The site on Cyclase, a protein from an Actinomycetes bacterium, posed a mixed chemical problem. It combined the backbone hydrogen-bonding groups of an exposed strand, a nonpolar patch beside a helix, and nearby charges of both signs. An 86-residue minibinder served as the starting design. All structures and binding changes described here were computational predictions, not experimental observations.

Target sequence: MSGHIMATLFIQHDVEDYDIWYAGYVSAEDLRQAHGYISKSLYRLEGSPNTIAAIHTFANRDQAAAFRDDPRLIERMHNIGVIGIPRVELYVEQE

Starting binder sequence: MSVEEVMERVEELVDELAEELGRKVEIEGSRFEKKTAHFMLKVGEDRAYLIMLKAPEDIDLKKDPEYLYEYMKEAIEAIREYLRRR

Predicted starting complex, target first:
Amino acid sequence: MSGHIMATLFIQHDVEDYDIWYAGYVSAEDLRQAHGYISKSLYRLEGSPNTIAAIHTFANRDQAAAFRDDPRLIERMHNIGVIGIPRVELYVEQE
Amino acid sequence: MSVEEVMERVEELVDELAEELGRKVEIEGSRFEKKTAHFMLKVGEDRAYLIMLKAPEDIDLKKDPEYLYEYMKEAIEAIREYLRRR
Repeated sequence: MSGHIMATLFIQHDVEDYDIWYAGYVSAEDLRQAHGYISKSLYRLEGSPNTIAAIHTFANRDQAAAFRDDPRLIERMHNIGVIGIPRVELYVEQE
Repeated sequence: MSVEEVMERVEELVDELAEELGRKVEIEGSRFEKKTAHFMLKVGEDRAYLIMLKAPEDIDLKKDPEYLYEYMKEAIEAIREYLRRR
């Protein structure tokens, strides 16, 4: 297919306890796989390590949006100690 | 104030934000229970802000909707400030 453009979700939030959150993040693999994600990466903000950036790449914009909009995502975030107001931003690859 | 009236007030805040940004802004709820409420505030097609309320032990969100309103108002203001710094 010509014009296959990948999409990335940038998710940033604070967590109450990183180790608890990380165990929950690992357990959410079923949800990520249900949406067909291609890759994931985690980063902790230097100097404020309970601020997390999670990056997930998808084959296209629609898959990324479907993961973002899945109410099971916000439920899991709540249950694993995400606090504040998570930022979720969709980026599309530039050719 | 009723829950319905609170949500009308929240929609007014969303509309004000949309006008200020010149962008489509929508709010969707995915959970509303005694102790928890979850909303997604969508700005355009590419940004979402997740508002996750966990009420204190002595608050029932269905019986004290003013708490819900104040929380949503603070959350929307925080999002507005974040977007202004763009």

In the starting model, the binder's third strand paired with the target backbone through D46, A48 and L50. Binder L50 and M52 lay against the nonpolar patch around target I74, M77 and P86, while binder R31 and K42 formed salt bridges. This design was the initial lead, and each mutation was made on the current lead, the best design up to that point.

Variant R31->Y had lower predicted target affinity than the current lead. On the binder's first strand, R31 had rested against target E75 and formed a salt bridge with it. The variant could not be placed reliably on the target, but the likely cost was the positive charge, which tyrosine cannot supply. Arginine was retained.

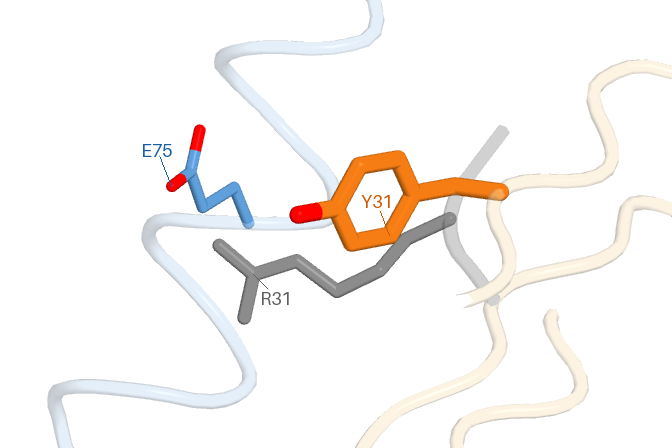
The R31->Y mutation near target E75, with the old side chain in gray, the new one in orange and target residues in blue. Each close-up shows one of several predicted models, with close polar atoms joined by dashes; the description keeps to bonds found in a majority of the models.

The Y49->E mutation was predicted to make the binder bind the target worse, and it was dropped. Y49, on the third strand, had lain against target R87. Although glutamate could in principle pair with that arginine, no dependable complex emerged, suggesting that the ring's broad surface was more useful here than a complementary charge.

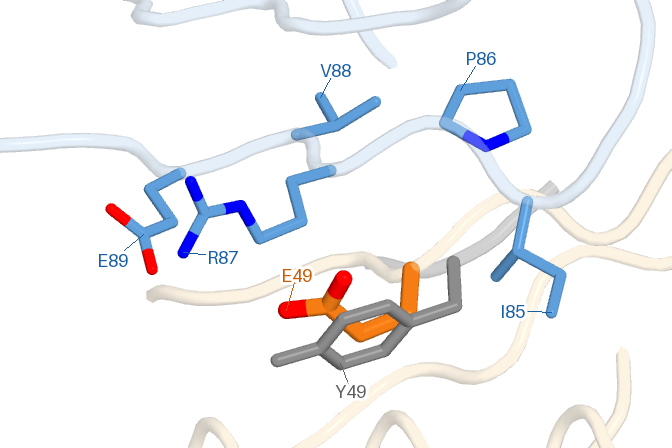
Y49->E alongside target residues I85 through E89.

In silico, the A48->L variant's affinity declined relative to the current lead. Binder A48 had touched target R68 while its backbone hydrogen-bonded to target V88. The variant's binding geometry was uncertain, but a leucine so close to the paired strands may have crowded them apart. Alanine stayed.

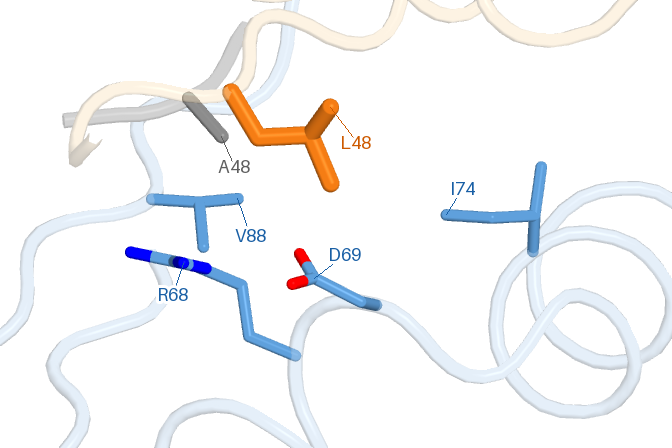
A48->L among target R68, D69, I74 and V88.

Variant A75->S had much higher predicted affinity and became the current lead. This position, on the binder's second helix, only grazed target I85 both before and after the mutation. Elsewhere, binder S30 gained contact with target P71, and binder R47 lost contact with target E89. A slight repositioning of the binder was possible, but the contacts did not explain so large a gain.

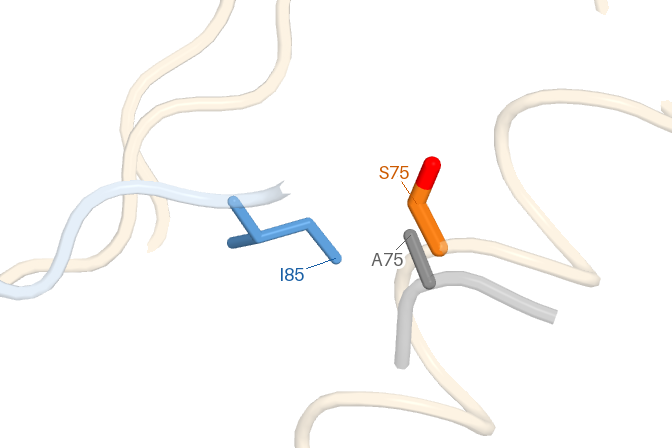
A75->S next to target I85.

The I51->Q mutation was predicted to weaken binding greatly and was not kept. Binder I51 had made only marginal contact with target I74, and the variant yielded no trustworthy binding mode. Because neighboring side chains on a strand point in opposite directions, I51 probably faced the binder's own core, where a polar amide could undermine the support for L50 and M52.

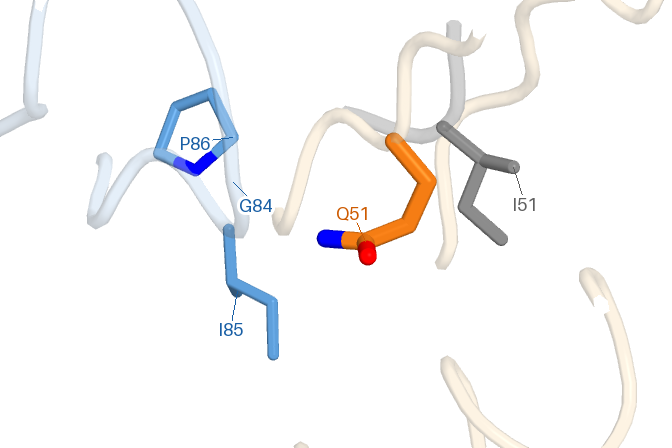
I51->Q near target G84, I85 and P86.

The computed affinity of the E45->Q variant was on par with that of the current lead, which remained unchanged. Both versions of this binder loop residue made hydrogen bonds to target R61 and R68 through their backbone. That probably explained why removing the side-chain charge mattered little, even near arginines.

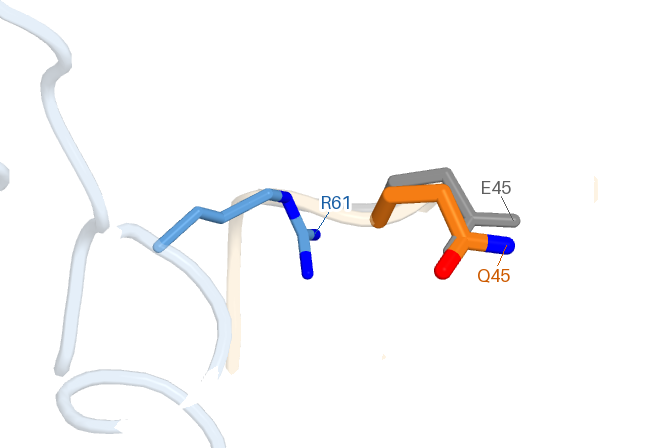
E45->Q beside target R61.

Variant F39->Y had far lower predicted affinity than the current lead and was discarded. F39, on the binder's second strand, had scarcely reached target I74, and the tyrosine version had no well-defined position on the target. The interface contacts offered little explanation. The added hydroxyl may have been poorly accommodated within the binder's own fold.

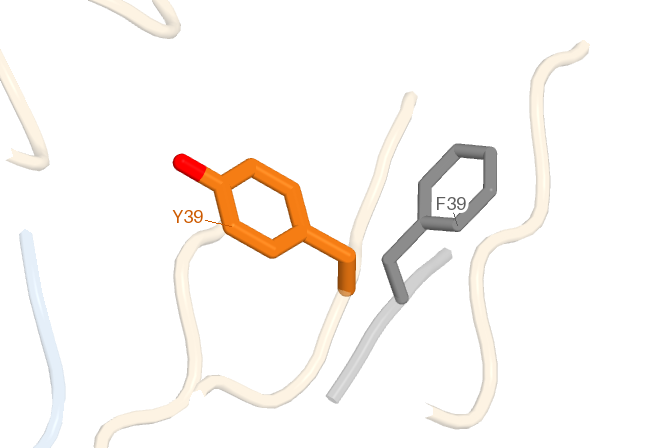
F39->Y, with no target residue close enough to be drawn.

The M40->K mutation was predicted to leave binding about the same. Methionine, on the binder's second strand, had leaned on target R68, whereas lysine hydrogen-bonded to the backbone of target R68 and D69. One long, flexible side chain apparently stood in for another, trading packing for polar contacts with no net benefit. The lead kept methionine.

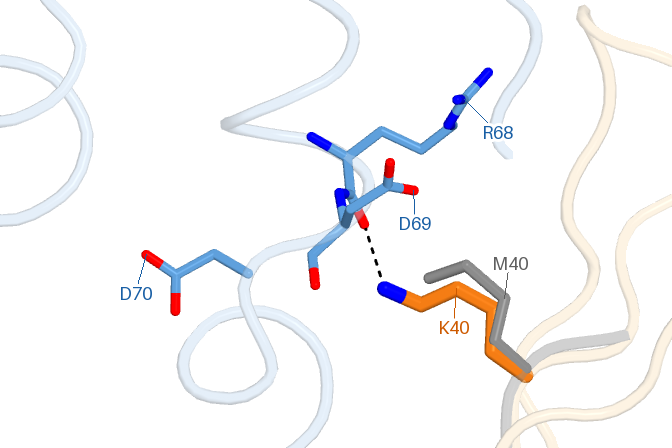
M40->K near target R68, D69 and D70.

In silico, the M40->F variant's affinity fell far below that of the current lead, and it was rejected. The methionine contact with target R68 gave way to a complex too uncertain to interpret. Since both methionine and lysine were tolerated, the position seemed to require a slender, flexible chain more than a hydrophobic one.

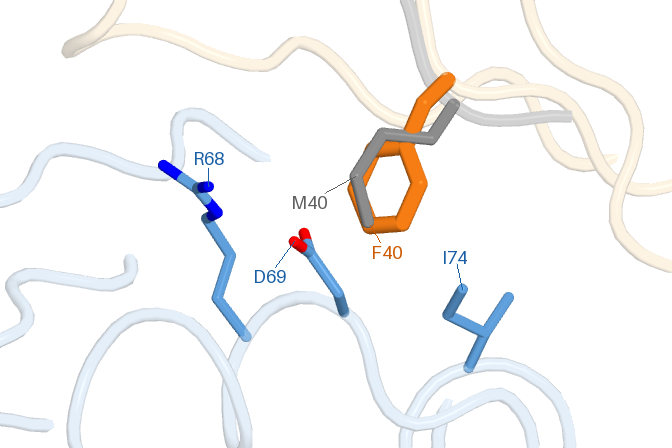
M40->F near target R68, D69 and I74.

Variant M52->L had much lower predicted affinity and did not replace the current lead. From the binder's third strand, M52 had spanned target I74, M77, H78, V82 and P86. Leucine still met I74, H78 and P86 but lost M77 and V82. Its shorter, branched side chain evidently covered less of the patch despite being similarly nonpolar.

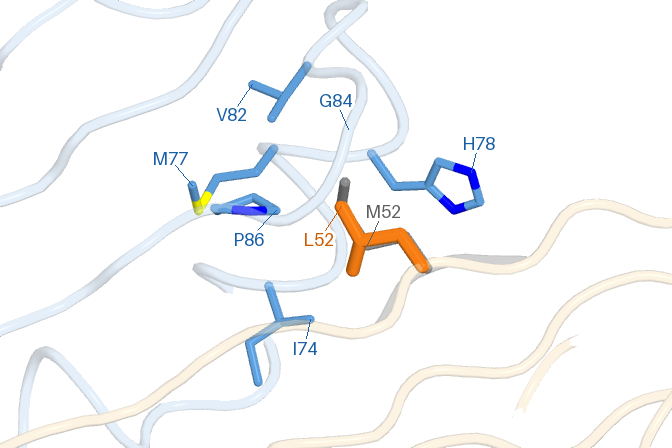
M52->L against target I74, M77, H78, V82, G84 and P86.

The A48->F mutation was predicted to make binding far worse and was set aside. Alanine had fitted next to target R68 while pairing with the backbone of V88, but phenylalanine gave no credible docked structure. Together with the leucine result, this suggested that there was little room for bulk at this point on the binder strand.

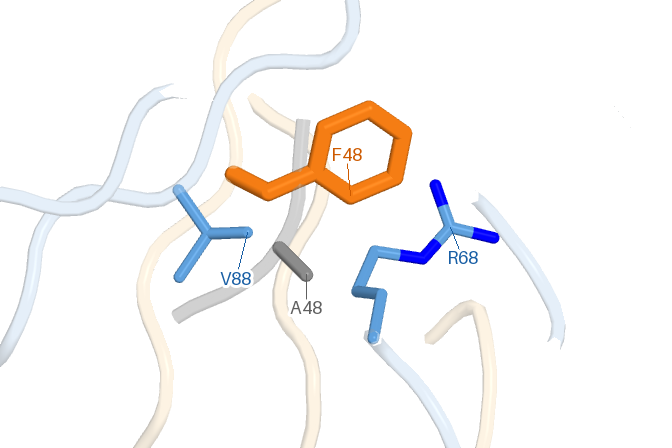
A48->F beside target R68 and V88.

The modelled affinity of the L50->Q variant dropped steeply relative to the current lead, so leucine was kept. Binder L50 had nestled among target I74, M77, P86 and V88, with a backbone hydrogen bond to P86. The variant's placement was unresolved. Burying an amide among these nonpolar side chains would probably strip it of water without providing replacement hydrogen bonds.

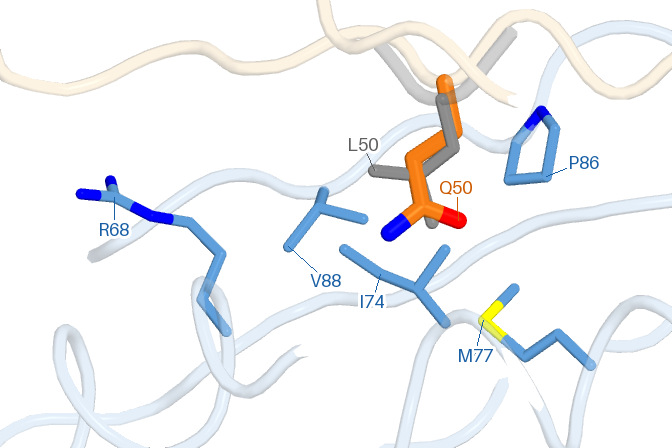
L50->Q among target R68, I74, M77, P86 and V88.

Variant M52->F had far lower predicted affinity than the current lead and was not adopted. Methionine's broad contact, from target I74 across to V82 and P86, had no reliable counterpart in the variant's model. With both leucine and phenylalanine disfavored, hydrophobicity alone appeared insufficient, and the surface seemed to suit a long chain that could bend to follow it.

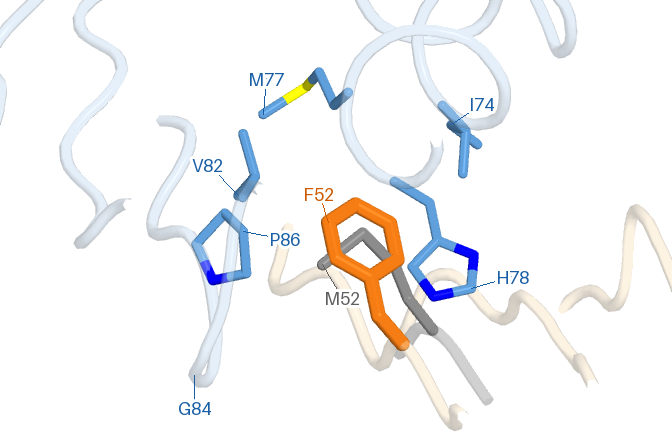
M52->F against target I74, M77, H78, V82, G84 and P86.

The K42->S mutation was predicted to impair binding severely, and lysine was retained. On the binder's second strand, K42 had formed a salt bridge with target D69 while lying near the like charge of target R68. No convincing complex was obtained with serine, which is short and neutral. The attraction to D69 presumably outweighed any repulsion from R68.

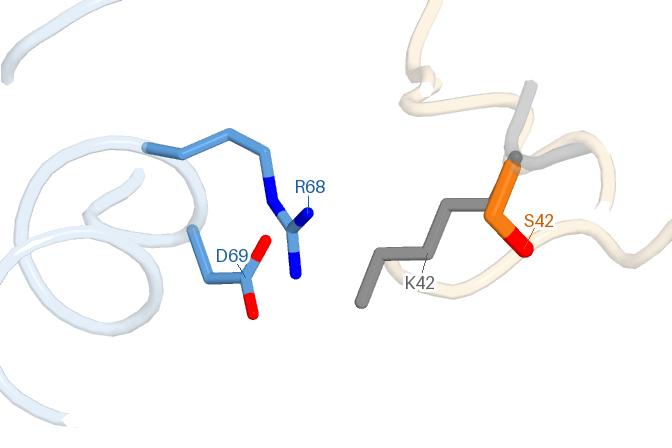
K42->S near target R68 and D69, with the variant superimposed on the earlier design's pose.

In silico, the A48->G variant's affinity declined sharply relative to the current lead, which again kept alanine. Glycine removed the methyl group that had touched target R68, and the binding mode became uncertain. Its flexibility may also have loosened the strand that paired with target V88. Alanine thus appeared to be small enough to fit while holding the backbone more firmly than glycine.

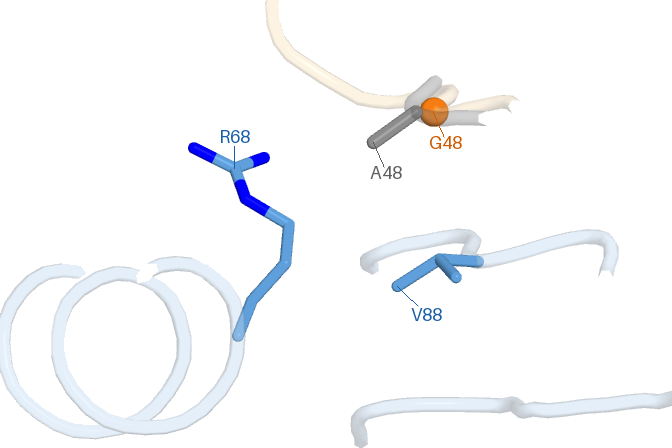
A48->G beside target R68 and V88.

Variant L50->M had higher predicted affinity and became the current lead. Methionine preserved the contacts with target I74, M77, P86 and V88, as well as the backbone hydrogen bond to P86, and additionally reached target L73. Binder M52 meanwhile lost its contact with M77. Unlike glutamine, methionine offered length while remaining nonpolar, which probably let it fill the pocket more deeply.

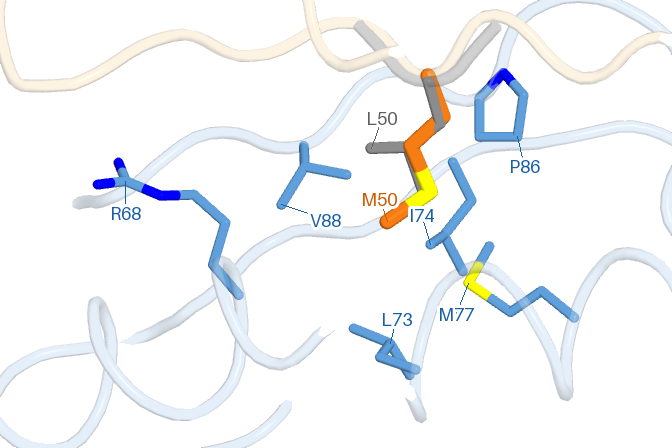
L50->M among target R68, L73, I74, M77, P86 and V88.

The Y82->D mutation was predicted to improve binding and was carried into the current lead. From the binder's second helix, tyrosine had lain against target R87 and hydrogen-bonded to it. Aspartate formed a salt bridge with R87 instead, while binder M50 lost contact with target V88. The charge pair plausibly accounted for the gain, and it may also have offset the repulsion between binder R86 and target R87.

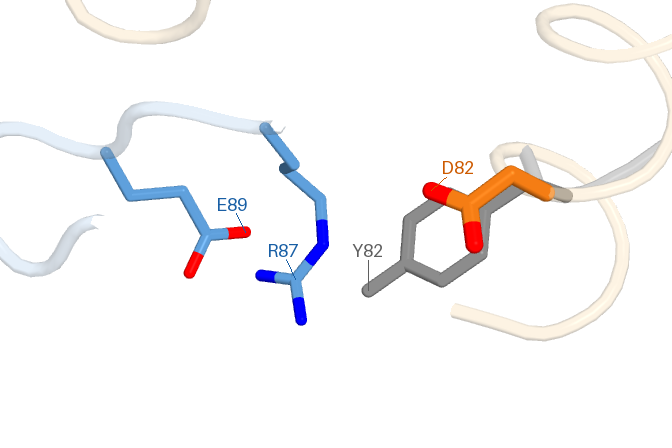
Y82->D near target R87 and E89.

The computed affinity of the R47->W variant declined relative to the current lead, and arginine was kept. In that lead, R47 on the binder's third strand was again in contact with target E89 and formed a salt bridge with it. Tryptophan maintained the contact but lost the charge pair. A new salt bridge between binder E45 and target R61 apparently did not compensate.

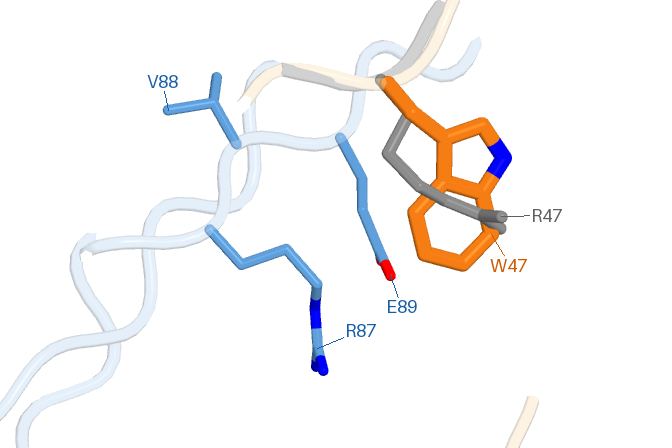
R47->W alongside target R87, V88 and E89.

The best design overall was A75->S/L50->M/Y82->D. Its predicted binding was far better than that of the starting design, and its interface was modelled with confidence.

Final binder sequence: MSVEEVMERVEELVDELAEELGRKVEIEGSRFEKKTAHFMLKVGEDRAYMIMLKAPEDIDLKKDPEYLYEYMKESIEAIREDLRRR

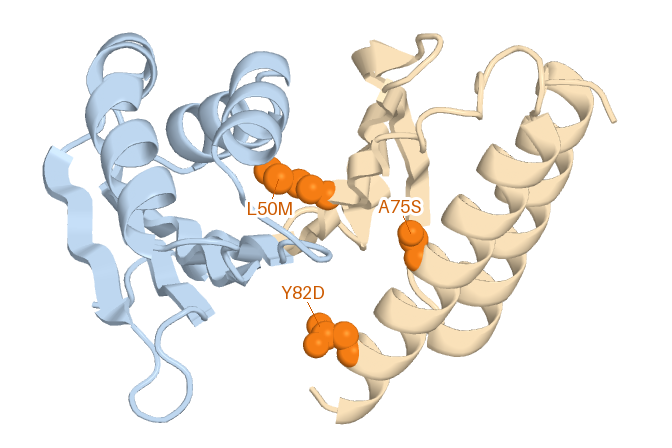
The whole final complex, with the target in pale blue, the binder in pale orange and the side chains that differ from the start as orange spheres.

For this target, the predictions favored a binder strand whose backbone at positions 46, 48 and 50 paired with target L90, V88 and P86, with alanine at 48 preferred over both bulkier residues and glycine. They favored methionine at binder positions 50 and 52 to cover the patch formed by target L73, I74, M77, H78, V82 and P86, with binder H38 alongside, hydrogen-bonded to H78. Around this patch, the preferred charge pairs were binder R31 with target E75, K42 with D69, R47 with E89 and D82 with R87. Target R87 was best served by an acid at binder position 82 and the tyrosine ring at 49. Serine was favored at 75 for reasons that remained unclear, while position 40 accepted methionine or lysine and position 45 glutamate or glutamine. The predictions argued against removing the paired charges, placing a polar side chain at 50, leucine at 52 or phenylalanine at 40 or 52, and adding polarity at F39 or I51, which probably supported the binder's fold.